# Side-chain swaps in a minibinder against a Lactobacillaceae Fe(3+)-transporting ATPase

The target is an Fe(3+)-transporting ATPase from Lactobacillaceae, or possibly one domain of it.

Target sequence: MSLVINQLSKRIDHHQTLDGISFEIGLGQIVGVVGRNGVGKTTLFRTINGQYLTDHGQVLVDGQEVVDQPEMRTQLCFIDPLANFFKGATIAQIQWYYQAAYPDFDNAEFAQLLDRYHLTSKQKLRHFSKGMFGLFTIILSVATQAPYLFLDEPLDGLDVLIRKNILGILIDEVATGNRSIVIASHNLAESEGVIDRALMLKHGRIVNDYQLEAMRRSARKVQLVYRDKQIPAVVKQLGHIVHVSGRVIVVVFEDYNAEVQAQLATTNPVFQEDLPLSLADLFMANLTDEADFELLS

Starting minibinder: DKTKKIVKKIFSILKSSSDEEDVDKALNLIKALLKSGDSDEVLKEIIRKFIFLHGEVLKDVFDIVLDFLEKNK

The predicted pose of the binder on its target:
């Protein structure tokens, strides 16, 4: 089973918010969609899930279009945590809607997760903290049993314990190999350890697609110190400089092969040391203006 | 089936229209259909399609259905 996004395009208010987006997701993985707030992450999820009409392109599950296909609608789940819930609605009323829409809705699992996190069916959503609302959205999404879950900023603004609980639920759900989860985030630092793949969204396009395990093997973060404050041209040409302080340069090389190492050696650094590489370092290497630095905060 | 086609057309308006008057007319049609002799089939079709709605329109449809169910216990 695979989810295929093929040349997906969408205009919102005279703006080409999505411009020819293509990617494919199998089961059993957590995929991060990373981009600035306002870049189109929610628009992407709504368009994939058929909540927005596409201008161009297709969304396919096992080669079948999901738009206007009732039997295919239950393969995808996107519950907008702040826009789709009603202030006066109880958990029980929301459960009624979703169990009726998703034939495989697991009411026993829903009840167990609610009980584990001290939520009751009579509670109204208007009384929820941001953390409670985020956690409830995850519980509801999991209970639908849809193979492809879409979560918009599921960790944003939450305390460490709630974030750990959410990540634990997501890991358990993908560990079966029967589900995949797509997370939209402007900051993936909290989820870095659980994401298998990162898609960078910028100017309506996927500009990078990193398989994180492969990237950690090929990329290198290197600290260099030179006698002079000048940055060698080879370093600028081959790498992405992420920090400069006096004579100290920190650079990321996305493909740190033997040729790169040999050329770097010709610059005769006084000191050279490999540093730990993070997902934030990889995104920093691909950021080109100050506004993109919001992804690191 | 007539019910499926009517509800599909109403939801097309709800998803695509930025005109509040058209949206209000579509919401009123849902209310009218729920009062008709085919209310069970109308309800079934609404439930099948609500996952394609978002934002305020989703809330409005949700409220219409809850009000109908409470009045017809």
């Amino acid at each position: 089973m695979s989810l295929v996004i093929n040349q997906l395009s969408k205009r919102i208010d005279h703006h080409q918010t999505l411009d020819g987006i293509s990617f494919e997701i199998g089961l059993g993985q957590i995929v991060g969609v990373v981009g600035r707030n306002g870049v189109g992450k929610t628009t992407l999820f709504r368009t994939i899930n058929g909540q927005y009409l596409t201008d161009h392109g297709q969304v396919l599950v096992d080669g079948q279009e999901v738009v206007d296909q009732p039997e295919m609608r239950t393969q995808l789940c996107f519950i907008d945590p702040l826009a789709n819930f009603f202030k006066g609605a109880t958990i029980a009323q929301i459960q009624w809607y979703y169990q009726a829409a998703y034939p495989d809705f697991d009411n026993a699992e829903f009840a167990q997760l609610l009980d584990r996190y001290h939520l009751t069916s009579k509670q109204k959503l208007r009384h929820f903290s941001k953390g409670m609302f985020g956690l409830f959205t995850i519980i509801l999404s999991v209970a639908t049993q849809a193979p492809y879950l879409f979560l918009d900023e599921p960790l944003d603004g939450l305390d460490v314990l709630i974030r750990k609980n959410i990540l634990g639920i997501l890991i358990d759900e993908v560990a079966t190999g029967n589900r995949s989860i797509v997370i939209a985030s402007h900051n993936l630092a909290e989820s870095e350890g659980v994401i298998d793949r990162a898609l960078m969204l910028k100017h309506g396009r996927i500009v990078n697609d990193y398989q994180l395990e492969a990237m950690r093997r090929s990329a290198r973060k290197v600290q260099l110190v030179y006698r002079d404050k000048q940055i060698p041209a080879v370093v600028k040409q081959l790498g992405h400089i992420v920090h400069v302080s006096g004579r100290v340069i920190v650079v990321v090389f996305e493909d740190y092969n033997a040729e790169v190492q040999a050329q770097l050696a010709t610059t005769n650094p006084v000191f050279q040391e490999d540093l730990p590489l993070s997902l934030a370092d990889l995104f920093m290497a691909n950021l080109t203006d100050e506004a993109d630095f919001e992804l690191l905060s | 089936d007539k019910t499926k086609k009517i509800v599909k057309k109403i939801f097309s308006i709800l998803k695509s229209s930025s005109d509040e008057e058209d949206v209000d007319k579509a919401l009123n049609l849902i209310k009218a259909l729920l009062k008709s002799g085919d209310s069970d089939e109308v309800l079934k079709e609404i439930i099948r399609k609500f996952i394609f709605l978002h934002g305020e329109v989703l809330k409005d449809v949700f409220d219409i259905v809850l009000d109908f169910l409470e009045k017809n216990k």

All the structures and outcomes below are computed predictions, and none has been checked at the bench.

## 1. F50M

Swapping F50 for methionine in the binder's third helix is expected to enhance affinity by a large margin. The phenylalanine lies against target Y97, Y98 and A101, while the methionine keeps only Y97.

The neighbors adjust too. Binder K49 reaches target P70, the backbone hydrogen bond of binder I51 moves from target Q51 to Y97, and binder V65 loses touch with Y97. A plausible reading is that a flexible hydrophobic chain lets the helix settle better than a rigid ring does, even though it touches less of the target itself. F50M is carried forward.

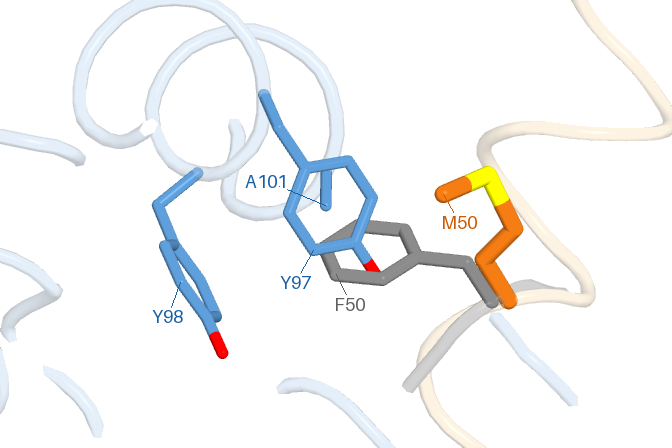
Binder swap F50M beside target Y97, Y98 and A101, with the old side chain in gray, the new one in orange and the target's residues in blue. Throughout, dashed lines are the polar contacts of just the one model drawn; only those that persist from model to model count as bonds in the text.

## 2. K15L+V65T+L66M

With these three swaps, computed binding goes down relative to the best design so far. In the first helix, binder K15 hydrogen bonds to the backbone of target G50 and rests against target L53. Leucine has no side-chain donor for that bond and only grazes target Q51.

In the fourth helix, binder V65 touches target W96, but the more polar threonine makes no lasting contact. Binder M66 keeps the leucine's contact with target Q93 and adds W96. The losses at 15 and 65 are both reasonable suspects, though this mutant cannot separate them. All three swaps are dropped.

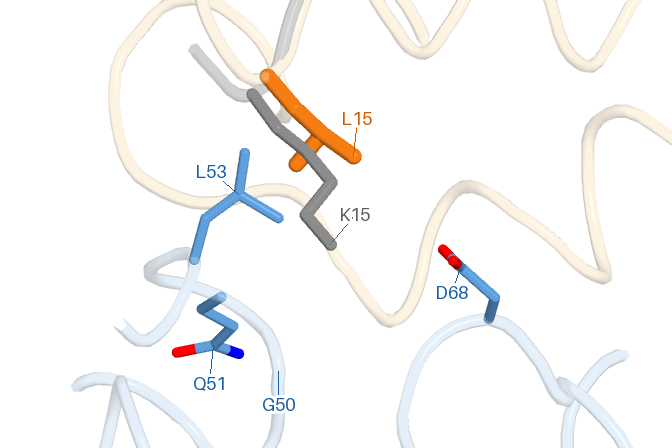
Binder swap K15L with target G50, Q51, L53 and D68.

## 3. K59E

K59E is computed to be unfavorable. Binder K59, in the fourth helix, lies along target F85 and F86, and the glutamate holds on to F85 alone.

Lysine has a long hydrocarbon stem that can cover aromatic rings while its charge stays in water. Glutamate is shorter and oppositely charged, so it may cover this patch less well. The lysine stays.

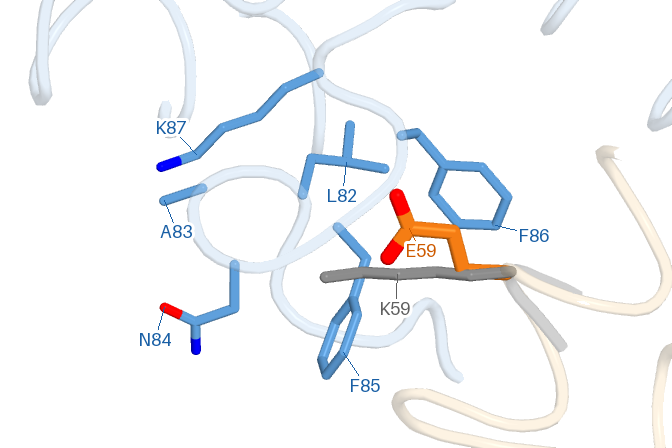
Binder swap K59E near the target stretch from L82 to K87, including F85 and F86.

## 4. L53F

Computed binding drops sharply with L53F. This binder residue sits in the loop after the third helix, and both leucine and phenylalanine only brush target Q51. Elsewhere, binder I51 gains target Y102 and binder K49 loses target P70.

These small shifts do not explain so large a drop. The ring might disturb the binder's own loop, but that is a guess. Leucine is retained.

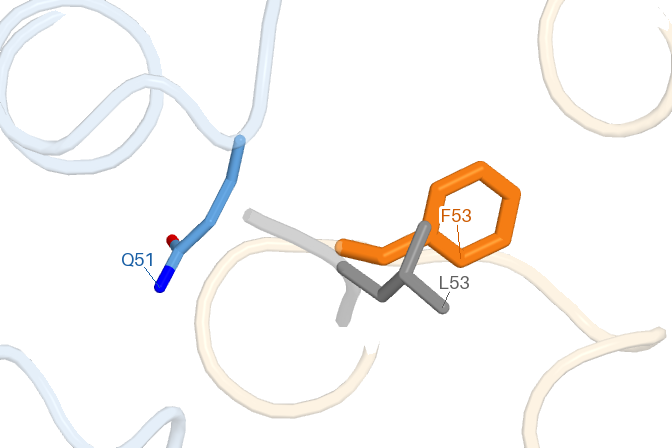
Binder swap L53F next to target Q51.

## 5. K49W

A tryptophan in place of binder K49 is expected to enhance affinity. From its place in the third helix, the lysine touches only target P70. The tryptophan spans both P70 and D68, and binder I51 picks up target T74 and Y102.

Proline rings make good partners for aromatic faces, so the broad indole probably covers this surface better than a thin lysine chain. That benefit seems to outweigh giving up a positive charge near an aspartate. K49W joins F50M in the best design so far.

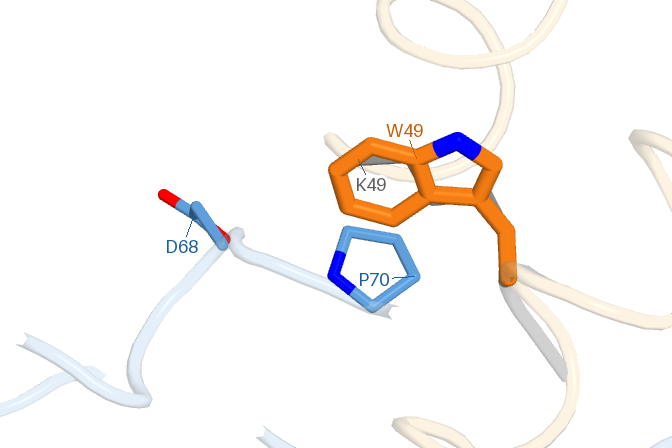
Binder swap K49W with target D68 and P70.

## 6. K15N+I51L+K59E

This combination leaves predicted affinity about where it was. In the best design so far, binder K15 bonds to the backbone of target G50 and forms a salt bridge with target D68. Asparagine loses both and barely reaches target G50 and Q51.

Binder L51 preserves the backbone hydrogen bonds to target R73 and Y97, and its side chain stays against R73 and Y102 while trading T74 for A101. Binder E59 gives up the lysine's backbone bond to target N84 and only skims F85, F86 and K87.

K59E was unfavorable alone in mutant 3, so either another swap offsets it or it costs less in this background. None of the three is adopted from this mutant.

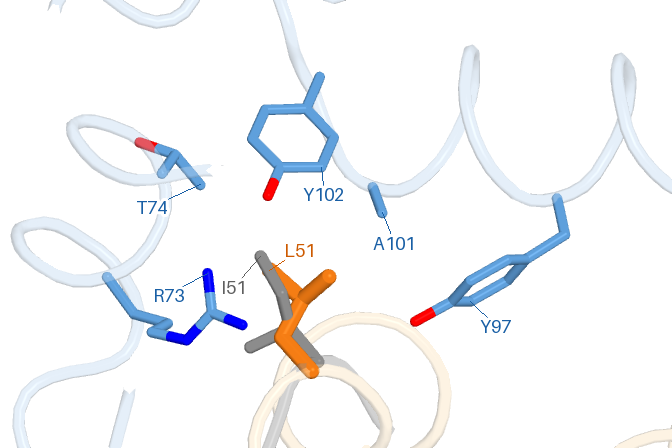
Binder swap I51L among target R73, T74, Y97, A101 and Y102.

## 7. I51N+F52E+K59E

These swaps are expected to reduce affinity severely. The prediction no longer places the binder reliably, so the new contacts cannot be read.

The old ones show what is at stake. Binder I51 nestles against target R73, T74 and Y102, and its neighbor F52 covers target G50, the V67 to P70 stretch and R73. Making both polar probably strips the hydrophobic center from the interface, and E52 could also be repelled by target D68. With K59E present too, no single swap can take the blame. The mutant is discarded.

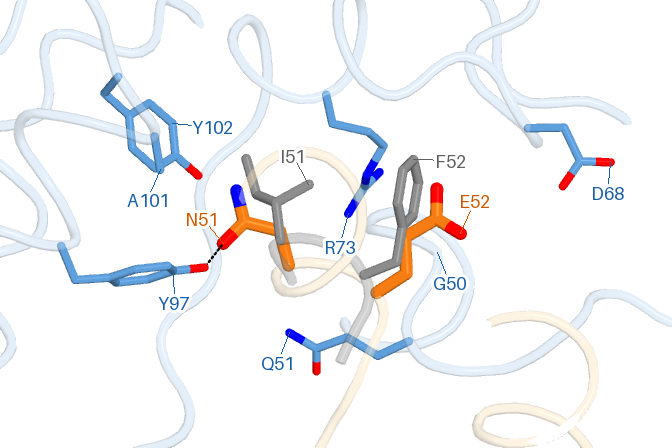
Binder swaps F52E and I51N with target G50, Q51, D68, R73, Y97, A101 and Y102.

## 8. K15Q

K15Q makes no real difference to computed binding. Glutamine keeps the hydrogen bond to the backbone of target G50 but loses the salt bridge to target D68 and the lysine's other contacts. Binder I51 also shifts from target T74 and Y102 toward P70.

The salt bridge therefore looks dispensable, as exposed ion pairs often are. Even the G50 bond may be optional, since mutant 6 held level without it, albeit alongside other swaps. K15 remains.

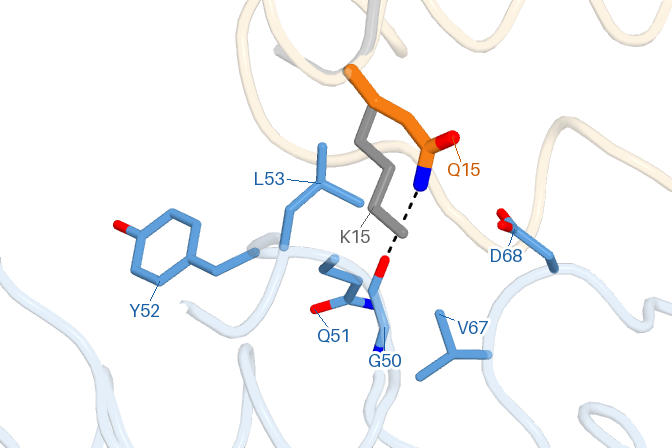
Binder swap K15Q with target G50 to L53, V67 and D68.

## 9. F62D

An aspartate at binder position 62 is computed to be strongly unfavorable. The phenylalanine projects from the fourth helix onto target F85, Q93 and Y97. With aspartate there, no dependable bound arrangement emerges.

The likely cause is that a short, charged side chain leaves this largely aromatic surface uncovered and is costly to pull out of water. Aspartate is also a poor helix former. F62 is kept.

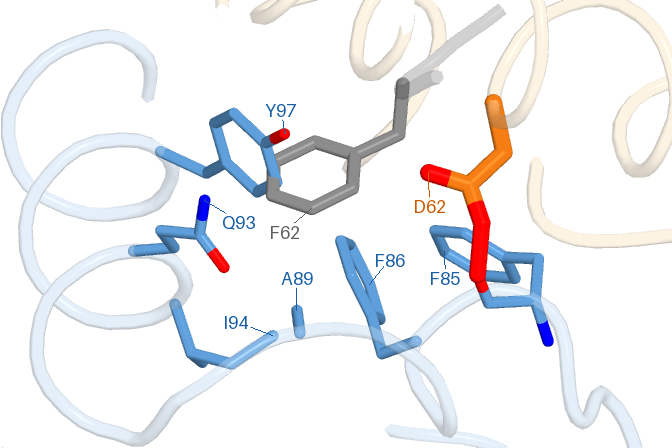
Binder swap F62D with target F85, F86, A89, Q93, I94 and Y97.

## 10. R48K+I51L+L69Y

Computed binding goes up with this trio. In the third helix, binder K48 does what the arginine did, touching target P70 and forming a salt bridge with E71. Binder L51 again exchanges target T74 for A101, and its backbone now bonds to target Q51 and R73 instead of R73 and Y97.

In the fourth helix, binder Y69 meets target W96 as the leucine did, now offering an aromatic ring. Binder L66 also reaches W96, binder F62 moves from target F85 to F86 and A89, and the contacts with target N84 disappear.

Better seating around target A101 or W96 could account for the gain, but none of these swaps is tested alone. All three are carried forward together.

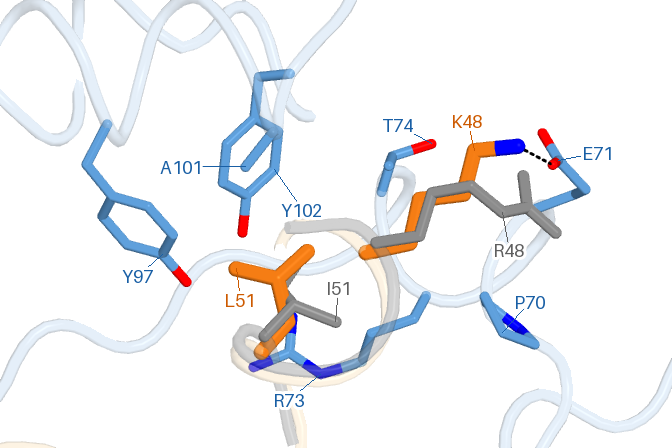
Binder swaps I51L and R48K with target P70, E71, R73, T74, Y97, A101 and Y102.

## 11. L66Y

Predicted affinity is essentially unchanged by L66Y. Leucine and tyrosine both reach target Q93 and W96 from the binder's fourth helix. Around them, binder F62 moves from target F86 and A89 toward Q93 and W96, binder L51 gains a backbone bond to target Y97, and binder E70 loses its hydrogen bond to Q93.

The larger ring seems to rearrange contacts without a net benefit, so L66 stays.

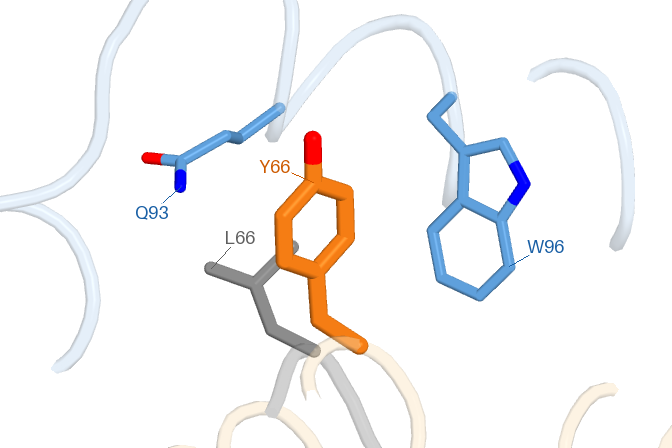
Binder swap L66Y against target Q93 and W96.

## 12. S12K

S12K is computed to be neutral. Position 12 lies in the binder's first helix, and neither serine nor lysine makes a persistent contact with the target. The added charge presumably has no partner within reach. The swap is not kept.

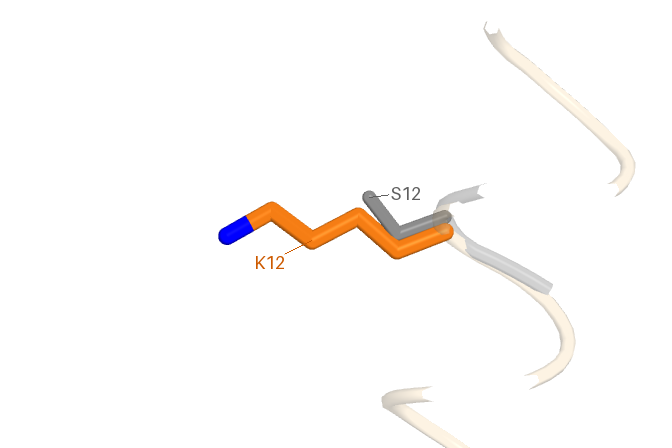
Binder swap S12K, with no target residue close enough to be drawn.

## 13. I6R

Computed binding holds steady with I6R. This first-helix position is also away from the target with either side chain. Binder K59 regains target N84 and binder F62 slips from target F86 to F85, with no apparent consequence.

A neutral binding prediction says little about what losing a hydrophobic residue does to the binder's stability. I6 is retained.

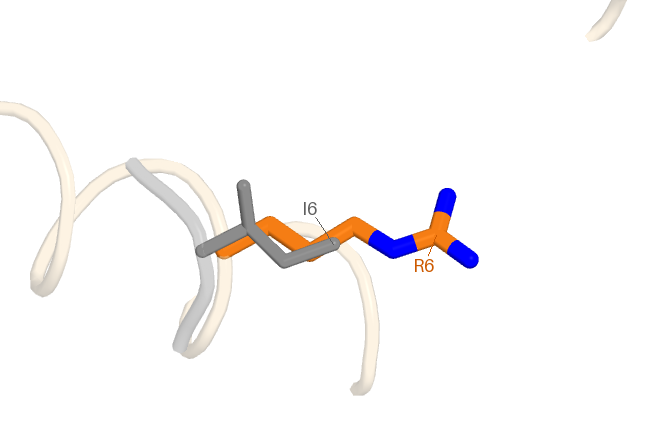
Binder swap I6R, which has no target residue near enough to show.

## 14. F62M

Methionine at binder position 62 is expected to leave affinity much the same. It keeps the phenylalanine's contacts with target F86 and Y97 but not A89. Meanwhile, binder L43 reaches target W96 and the backbone of binder I47 bonds to target Y97.

Set beside F62D, this suggests that the site needs hydrophobic bulk but not necessarily a ring. The best design so far keeps F62.

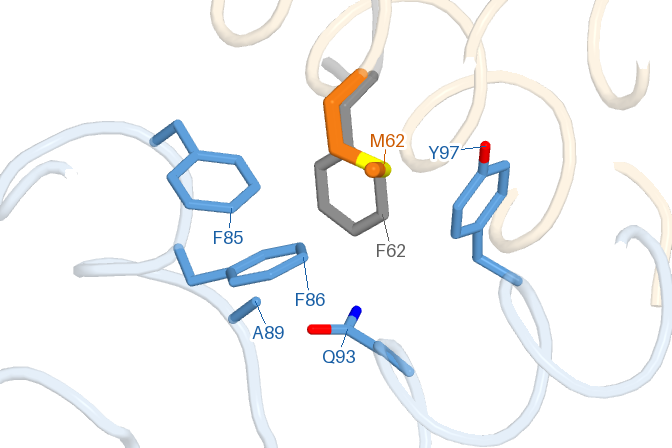
Binder swap F62M with target F85, F86, A89, Q93 and Y97.

## The best design and what the target wants

The overall best is mutant 10, which carries R48K+K49W+F50M+I51L+L69Y. Its predicted binding is far better than that of the starting design, and its interface is modelled with confidence.

Final sequence: DKTKKIVKKIFSILKSSSDEEDVDKALNLIKALLKSGDSDEVLKEIIKWMLFLHGEVLKDVFDIVLDFYEKNK

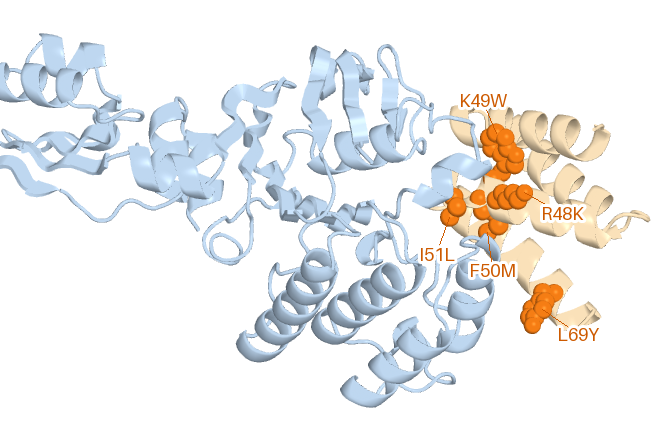
The whole final complex, with the target in pale blue, the binder in pale orange and the side chains that differ from the start as orange spheres.

The predictions favor a mostly hydrophobic face built from the binder's third and fourth helices. On the third, they favor flexible methionine at 50 against target Y97 and broad tryptophan at 49 over target D68 and P70, each supported by a single swap. They also favor keeping an aliphatic residue at 51 by target R73 and Y102, and phenylalanine at 52 along target V67 to P70. Binder I47 and H54 contact the target too, but were never varied.

On the fourth helix, position 62 needs a sizable hydrophobe, phenylalanine or methionine, against target F86 and Y97. Binder V65, L66 and Y69 surround target W96, with tyrosine tolerated at 66. Lysine is preferred to glutamate at 59, beside target F85.

The polar contacts look more flexible. Lysine or arginine at binder 48 pairs with target E71, glutamine can replace lysine at 15, and the swaps at 6 and 12 matter little. The predictions argue most strongly against aspartate at binder 62, phenylalanine at loop position 53, and the combination of polar residues at 51 and 52 with glutamate at 59.